Nanobody variants against a lactoylglutathione lyase family enzyme

The target is a catechol 2,3-dioxygenase-like lactoylglutathione lyase family enzyme from Flavobacteriaceae. At this site, hydrophobic side chains on strands and a helix lie among lysines, acidic residues and exposed backbone. A binder has to cover the nonpolar surface while leaving the charged and polar groups with either a partner or access to water.

Target sequence: MPIQFKRATLLVADLKKSLSIYSDILGFSVNYIKKSEDDSYSYPVFNLPKNAQVTFCALDSPSQKRTFALTEVKEYKLPEPKGPRMAVLVLQVDDLKKMISNIASLGLETLDFLKDTTDGESYLEQAFIDFDGHLILLYEILKE

Starting nanobody (VHH) sequence: EVQLVESGGGLVQAGGSLRLSCVASGITVEDDDLAWYRQPPGNERDWVATIIDASTYYADSVKGRFTVSRDNAKNTLYLQMNSLEPEDTATYYCWDADRDIWGQGTLVTVSS

Computed backbone of the complex, before any changes:
């Protein structure tokens, strides 16, 4: 079987705040939410201490089941990122300007807007930094 | 026998209220993560609400109108549904996430 991309997972400090972005604004749907067991593989994978309280939230996009996830970490302060940003999650959206306006109204940092053309397609793109310092790049493919 | 049984569904007019119950038997759900889902006619099952300890989570479409709660003495999960809309018409299911057990569902029909 060839390699398949299954999902990306972001660590977050407050699941409700993150869902206000990824579900309420960006349109991911919650598939399920469940506390991780004390022996979850999440602890060694994310290098978390055993006293951390971990809750997993699986998310669907409109076309892909459980393609994104948020892992809430309580009882342990997640580090604030510094220096160059080391990863980006890139999401295709339909109404970039509206989504960025809604994200900015939550007090989140947005980066410079860009319009560009690649392989004959015009697109808009703009990134934001979420509540936990994750870099998210939204793009919209312009029709006609 | 281990099962979850939903009740409280029925026909209600738009703007009305219903309270759904999910009673567990054969197991104790006090420490379990519990959720409500709904399946609108002709559609897939959608997440509605989850309760984990004292924390509650809601789909955007039901926030402010629905309240999930539990009564551990009665081994029961509840869904209070207020300000019902025709779009809330669905079969409602409870789910015990820890045990991966579903109820049989209860139909809610919201009419104009």
């Amino acid at each position: 079987m060839p390699i398949q991309f299954k999902r990306a997972t972001l660590l977050v400090a407050d699941l409700k705040k993150s869902l206000s972005i990824y579900s309420d604004i960006l349109g991911f749907s919650v598939n399920y939410i469940k506390k991780s067991e004390d022996d979850s593989y999440s602890y060694p994978v994310f290098n978390l201490p055993k006293n951390a309280q971990v809750t997993f939230c699986a998310l669907d996009s409109p076309s892909q089941k459980r393609t994104f996830a948020l892992t809430e970490v309580k009882e342990y302060k997640l580090p604030e990122p510094k220096g160059p940003r080391m990863a980006v999650l890139v999401l295709q959206v339909d109404d970039l300007k509206k989504m960025i306006s809604n994200i900015a109204s939550l007090g989140l940092e947005t980066l410079d807007f860009l319009k560009d053309t690649t392989d004959g397609e015009s697109y808009l793109e703009q990134a934001f930094i979420d509540f936990d310092g994750h870099l998210i790049l939204l793009y919209e493919i312009l029709k006609e | 026998e281990v099962q979850l049984v939903e009740s409280g569904g029925g026909l209600v007019q738009a703007g009305g209220s219903l309270r759904l119950s999910c009673v567990a038997s054969g197991i104790t759900v006090e420490d379990d993560d519990l959720a409500w889902y709904r399946q609108p006619p002709g559609n897939e099952r959608d997440w509605v609400a989850t309760i984990i300890d004292a924390s509650t989570y809601y789909a955007d479409s039901v926030k402010g109108r629905f309240t999930v709660s539990r009564d551990n003495a009665k081994n029961t999960l509840y869904l209070q549904m207020n300000s019902l809309e025709p779009e809330d018409t669905a079969t409602y299911y409870c789910w015990d996430a820890d045990r991966d057990i579903w109820g049989q569902g209860t139909l809610v029909t919201v009419s104009s």

All structures and binding effects described here are computed, and none is measured. Numbering runs sequentially along each chain and follows no antibody scheme. Every change is in the nanobody, and each design is built on and compared with the best design so far.

1. With D33→I in CDR1 and Y57→F in CDR2, predicted affinity falls sharply. In the starting design, binder D33 rests against target K35 and hydrogen-bonds to its backbone, while binder Y57 covers target L15, K16 and I33. The variant has no reliable binding pose, and this design cannot separate the two changes. Neither is kept.

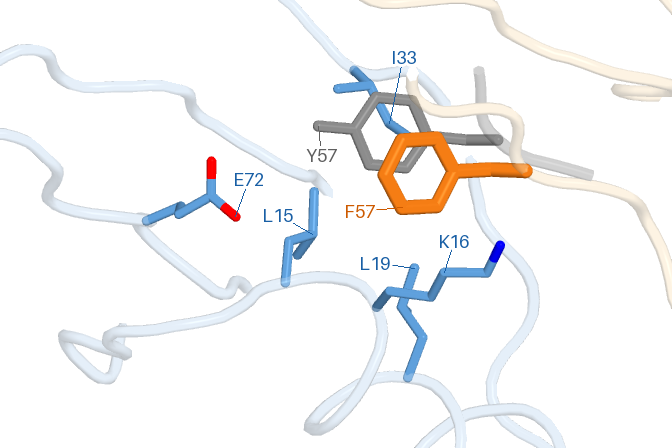
Y57→F beside target L15, K16, L19 and I33, with the old side chain gray, the new one orange and target residues blue. These views use one predicted model apiece and draw its polar contacts as dashes; some don't hold up in repeat predictions, and the text doesn't count them.

2. S55→K in CDR2 and D98→T in CDR3 bring a large fall in predicted affinity. Binder S55 has no lasting contact, and binder D98 sits near the like charge of target E37. Removing that repulsion looks reasonable, yet the pair leaves the nanobody's placement uncertain. The starting design stays.

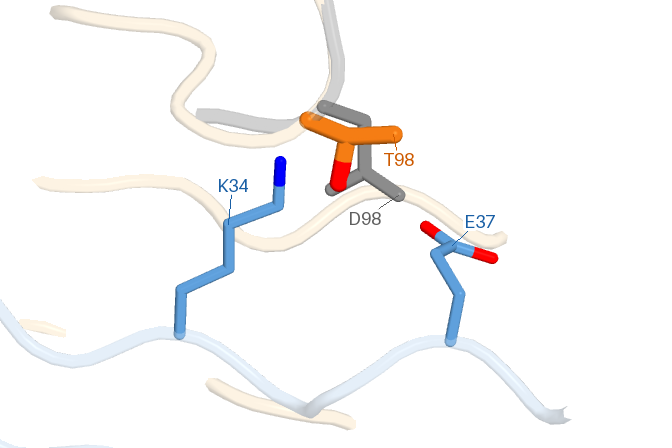
D98→T near target K34 and E37, overlaid on the earlier pose.

3. Predicted affinity falls steeply with T50→R and D53→P, both in CDR2. Binder T50 grazes target I33, and binder D53 forms a salt bridge with target K35. Arginine may crowd the interface, while proline removes the acid and constrains the loop. Either could explain why no dependable complex emerges, and both are dropped.

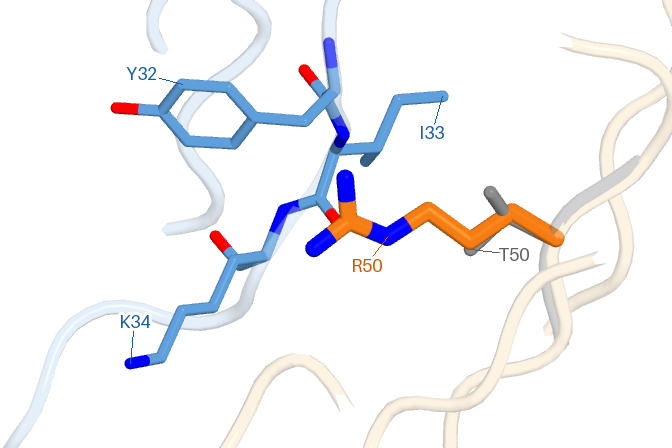
T50→R near target Y32, I33 and K34, overlaid on the earlier pose.

4. T56→I in CDR2 leaves predicted affinity about the same. Both residues hydrogen-bond to target K16 through their own backbone, which probably explains why a nonpolar side chain can stand in for a polar one. Threonine is retained.

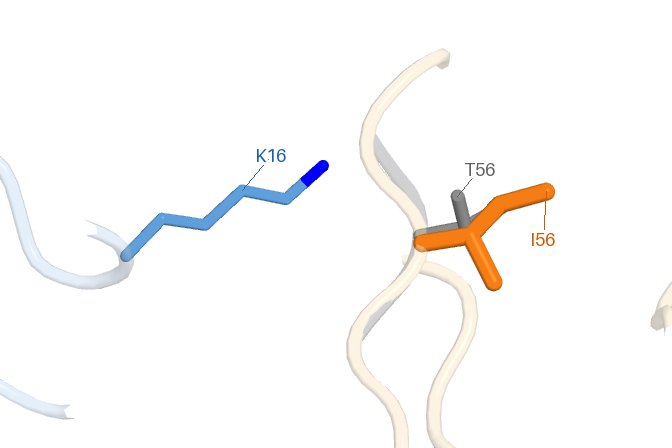
T56→I beside target K16.

5. S55→K alone makes predicted affinity fall sharply. The serine has no steady contact to lose, but with lysine the pose becomes unreliable. One possible reason is longer-range repulsion from this lysine-rich face of the target. The change is enough to account for design 2, leaving the effect of D98→T unknown, and it is discarded.

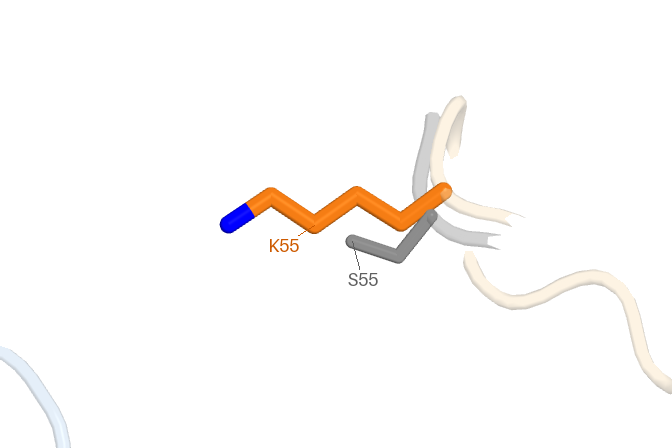
S55→K overlaid on the earlier pose, with no target residue close enough to draw.

6. With Y58→L in CDR2, predicted affinity rises. Neither the tyrosine nor the smaller leucine touches the target consistently, so the contacts do not explain the gain. L58 is carried forward in the best design so far.

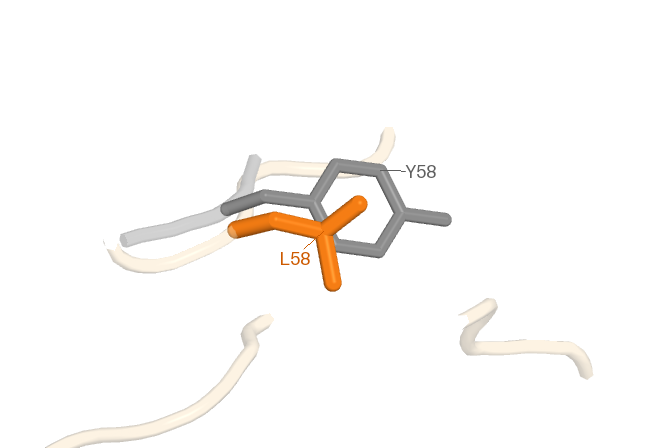
Y58→L, with no target residue close enough to draw.

7. Combining Y57→H with D98→Y gives a large fall in predicted affinity. Binder Y57 lies on target L15, K16 and I33, a largely nonpolar patch that may suit the smaller, more polar histidine poorly. Tyrosine at binder position 98 removes a charge near target E37 but adds bulk. Without a trustworthy pose the cause stays open, and neither change is kept.

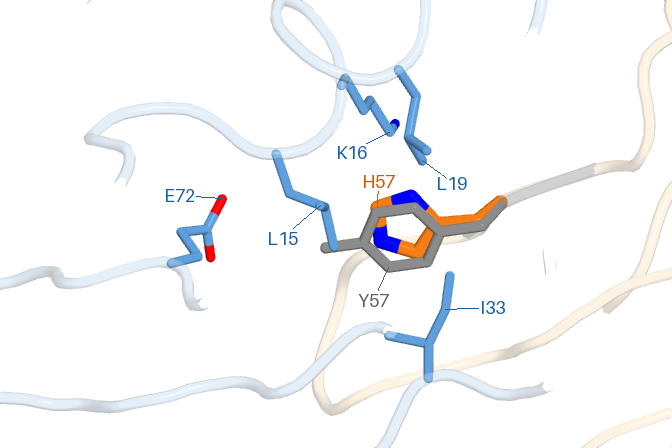
Y57→H near target L15, K16, L19 and I33, overlaid on the earlier pose.

8. D31→Q and D33→W in CDR1 come with T56→D, and predicted affinity falls steeply. Beforehand, binder D31 only brushes target K35, binder D33 bonds to that lysine's backbone, and binder T56 bonds to target K16. Tryptophan may be too large for the space the aspartate fills, though the variant cannot be placed with confidence and no change is isolated. All are dropped.

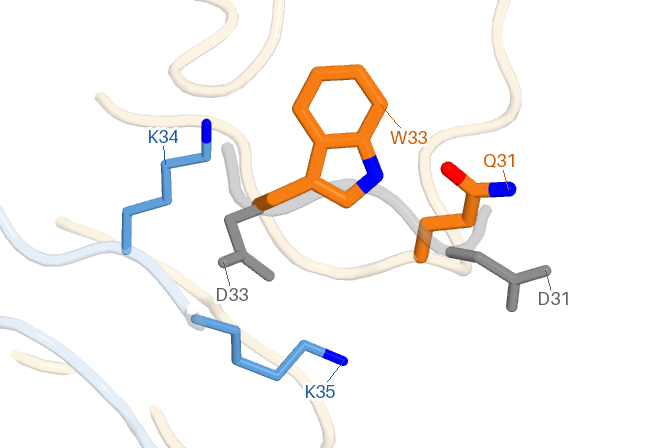
D33→W and D31→Q near target K34 and K35, overlaid on the earlier pose.

9. Predicted affinity falls with I52→V and T56→L in CDR2. Binder I52 fits against target I33, K34 and K35, whereas the shorter valine only skims I33 and K35. Binder D33 also loses its packing against target K35. Since leucine keeps the backbone hydrogen bond to target K16, the looser fit around valine is the likelier cause. Neither change is kept.

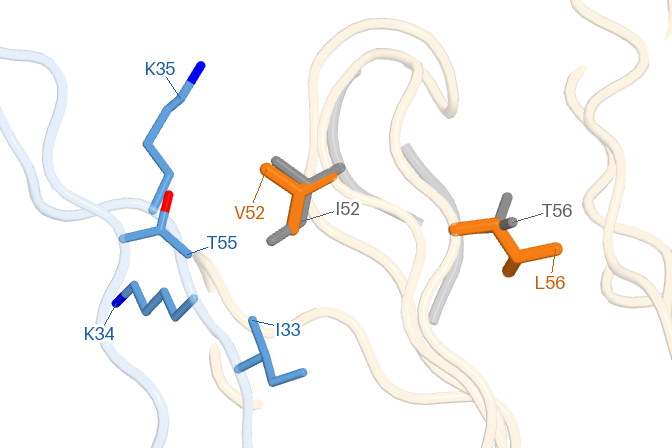
I52→V and T56→L, with target I33, K34, K35 and T55.

10. T56→Y and Y57→D produce a large fall in predicted affinity. The old residues supply a backbone bond to target K16 and a ring over target L15, K16 and I33, and the new pair yields no settled pose. Trading that ring for a short, charged side chain is plausibly costly, though the new tyrosine may contribute too. Both are discarded.

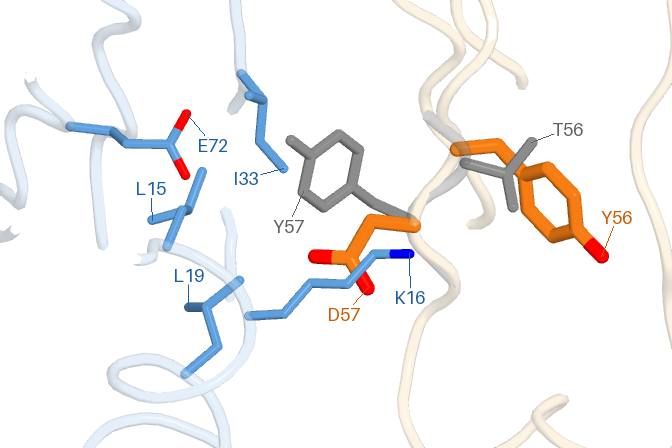
Y57→D and T56→Y near target L15, K16, L19 and I33, overlaid on the earlier pose.

11. With D33→T and Y57→F, predicted affinity rises. Phenylalanine covers target L15, K16 and I33 as tyrosine does, suggesting that the hydroxyl is dispensable. Threonine gives up the hydrogen bond to target K35 and only grazes target I33 and K35, while binder I52 loses its packing on target K34. These contacts do not explain the gain, although a less polar ring may suit the patch. The result also casts suspicion on D33→I in design 1. Both changes join L58 in the best design so far.

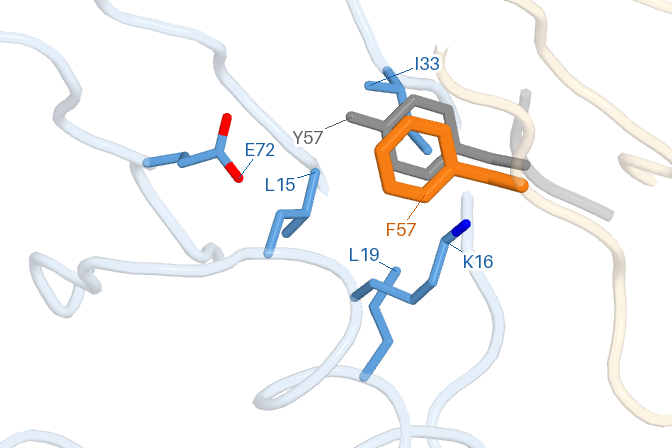
Y57→F beside target L15, K16, L19 and I33.

12. T33→D, S55→D and T56→I together make predicted affinity rise. Binder D33 regains its packing and hydrogen bond with target K35, and binder I52 again meets target K34. Binder I56 keeps the backbone bond to target K16. Binder D55 makes no lasting contact, though its charge may complement the target's lysines. The restored contacts are a plausible source of the gain, but no change is isolated. All three are carried forward.

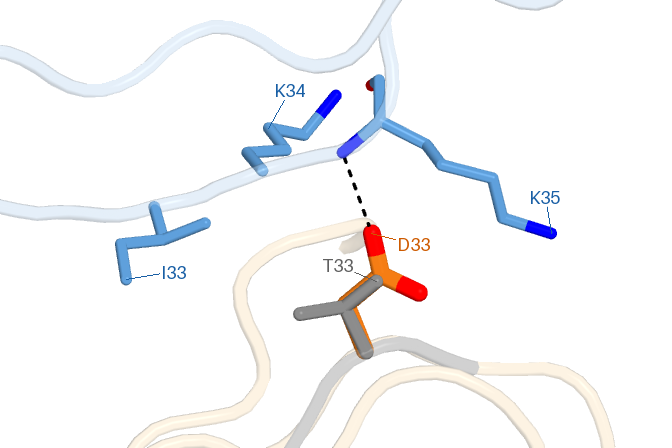
T33→D beside target I33, K34 and K35.

13. Predicted affinity falls sharply with D33→E. Glutamate keeps the charge and the hydrogen bond to the backbone of target K35, but leans on target K34 in place of K35. Packing is also lost between binder I52 and target K34, and between binder D60 and target D24. One extra methylene appears to disturb the fit well beyond its own position. Aspartate stays.

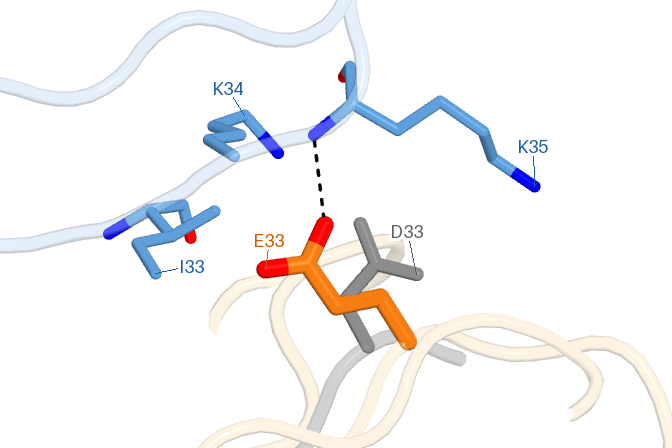
D33→E beside target I33, K34 and K35.

14. After I56→T, F57→Y and D98→N, predicted affinity is essentially unchanged. Binder positions 56 and 57 keep their contacts. Asparagine removes the like-charge pairing with target E37 and lightly touches target K34 and E37. That repulsion may be minor, or its relief may be offset by the other changes. The best design so far is retained.

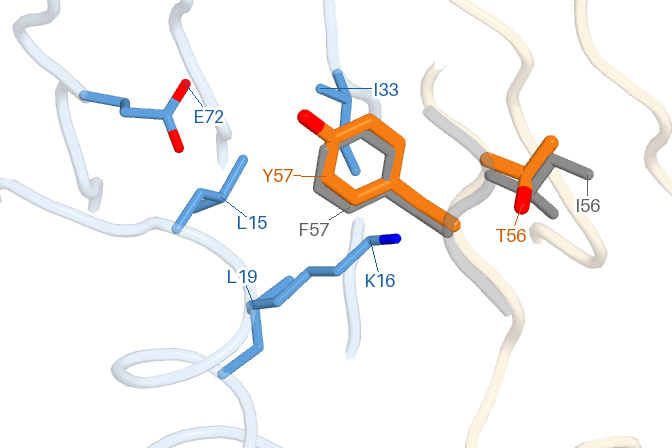
F57→Y and I56→T beside target L15, K16, L19 and I33.

15. T50→V in CDR2, with W95→L and A97→R in CDR3, brings a steep fall in predicted affinity. In the best design so far, binder T50, W95 and A97 sit against target I33, Y32 and K34, respectively. Valine removes a hydroxyl, leucine shrinks an aromatic surface, and arginine puts a long cation beside a lysine. Any of these could account for the uncertain pose, and none is kept.

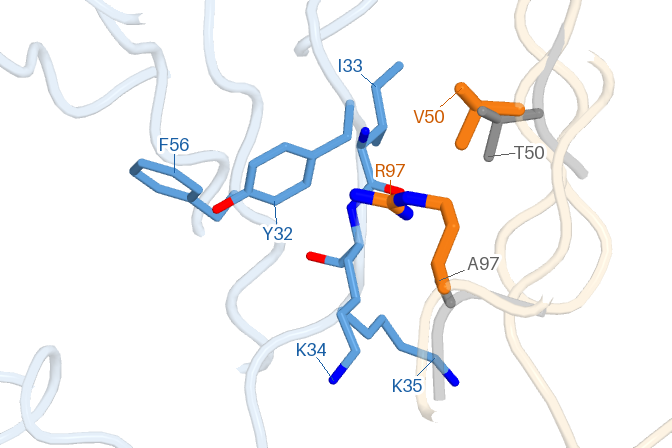
T50→V and A97→R near target Y32, I33, K34 and K35, overlaid on the earlier pose.

16. With A97→E alone, predicted affinity falls sharply. The alanine lies against target K34, so an acid might be expected to form a salt bridge, yet no convincing complex results. The position may have room only for a small side chain. Alanine stays.

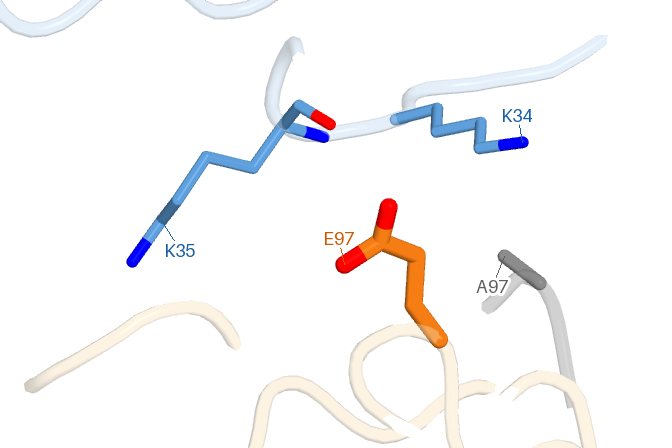
A97→E beside target K34 and K35.

17. D33→E, I52→V and I56→T give a large fall in predicted affinity. The binding geometry is no longer well defined. Binder D33 and I52 both contact target K35, and designs 13 and 9 suggest that these replacements weaken the fit there. Binder position 56, which bonds to target K16 through its backbone, probably matters less. All are dropped.

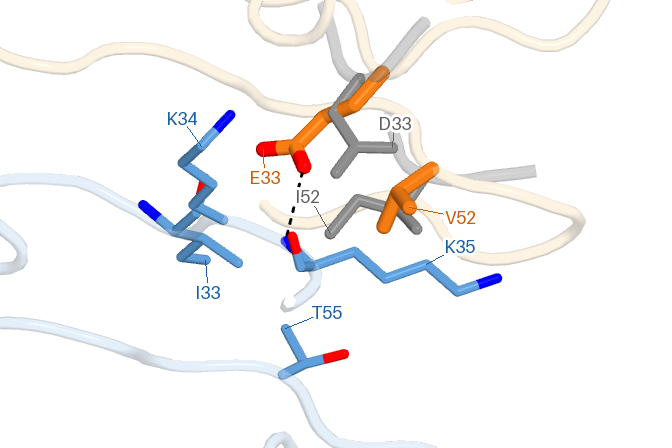
D33→E and I52→V beside target I33, K34, K35 and T55.

18. Predicted affinity falls steeply with A97→D. Like glutamate, the shorter acid gives no credible pose to replace the one in which alanine meets target K34. This suggests that a compact, uncharged side chain matters more here than an opposite charge. The change is discarded.

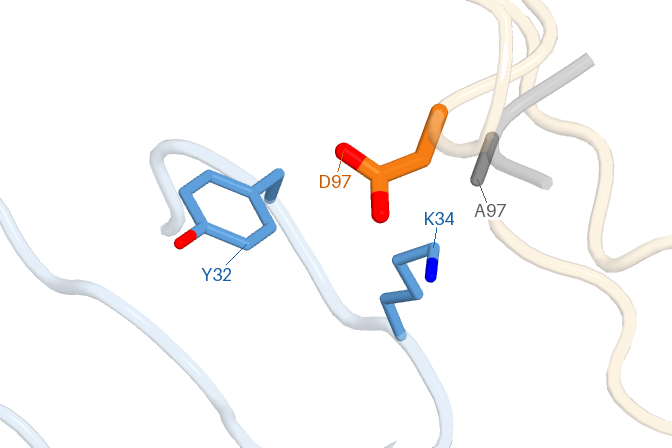
A97→D near target Y32 and K34, overlaid on the earlier pose.

The best design overall is design 12, which differs from the start by S55→D, T56→I, Y57→F and Y58→L. Its predicted affinity is far higher than that of the starting design, and its interface is modelled with confidence.

Final sequence: EVQLVESGGGLVQAGGSLRLSCVASGITVEDDDLAWYRQPPGNERDWVATIIDADIFLADSVKGRFTVSRDNAKNTLYLQMNSLEPEDTATYYCWDADRDIWGQGTLVTVSS

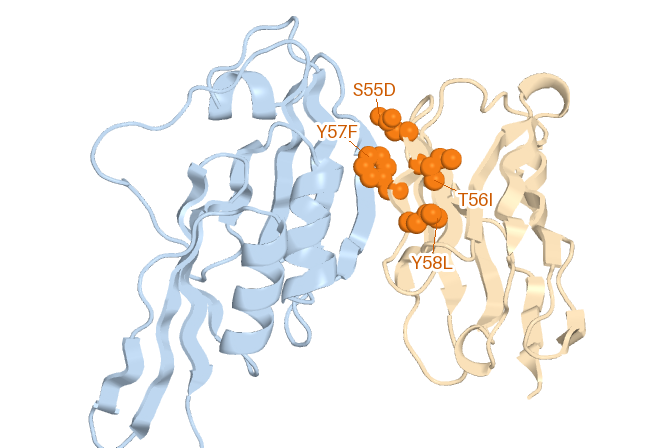
The whole final complex, with the target pale blue, the binder pale orange and the side chains that differ from the start as orange spheres.

The predictions favor a close fit along target Y32 to K35. Binder position 33 suits a small polar residue: aspartate bonds to the backbone of target K35, and threonine is tolerated. Isoleucine appears to fill binder position 52 better than valine, and position 97 does best with alanine. Binder T50, D53 and W95 add packing and a salt bridge, though none is varied alone.

Over target L15, K16 and I33, the predictions favor phenylalanine or tyrosine at binder position 57. Position 56 works through its backbone and accepts threonine or isoleucine. Leucine at 58 and serine or aspartate at 55 are favored without steady contact. The nanobody framework, left unvaried, completes the interface: Y37 bonds to the backbone of target N31, W47 covers target V30 and I33, and E44 and K63 form salt bridges with target K65 and D24.

The predictions argue most directly against lysine at binder position 55, glutamate at 33 and either acid at 97. Combined changes also suggest avoiding bulky hydrophobic residues at 33, histidine or aspartate at 57, and arginine at 50 or 97.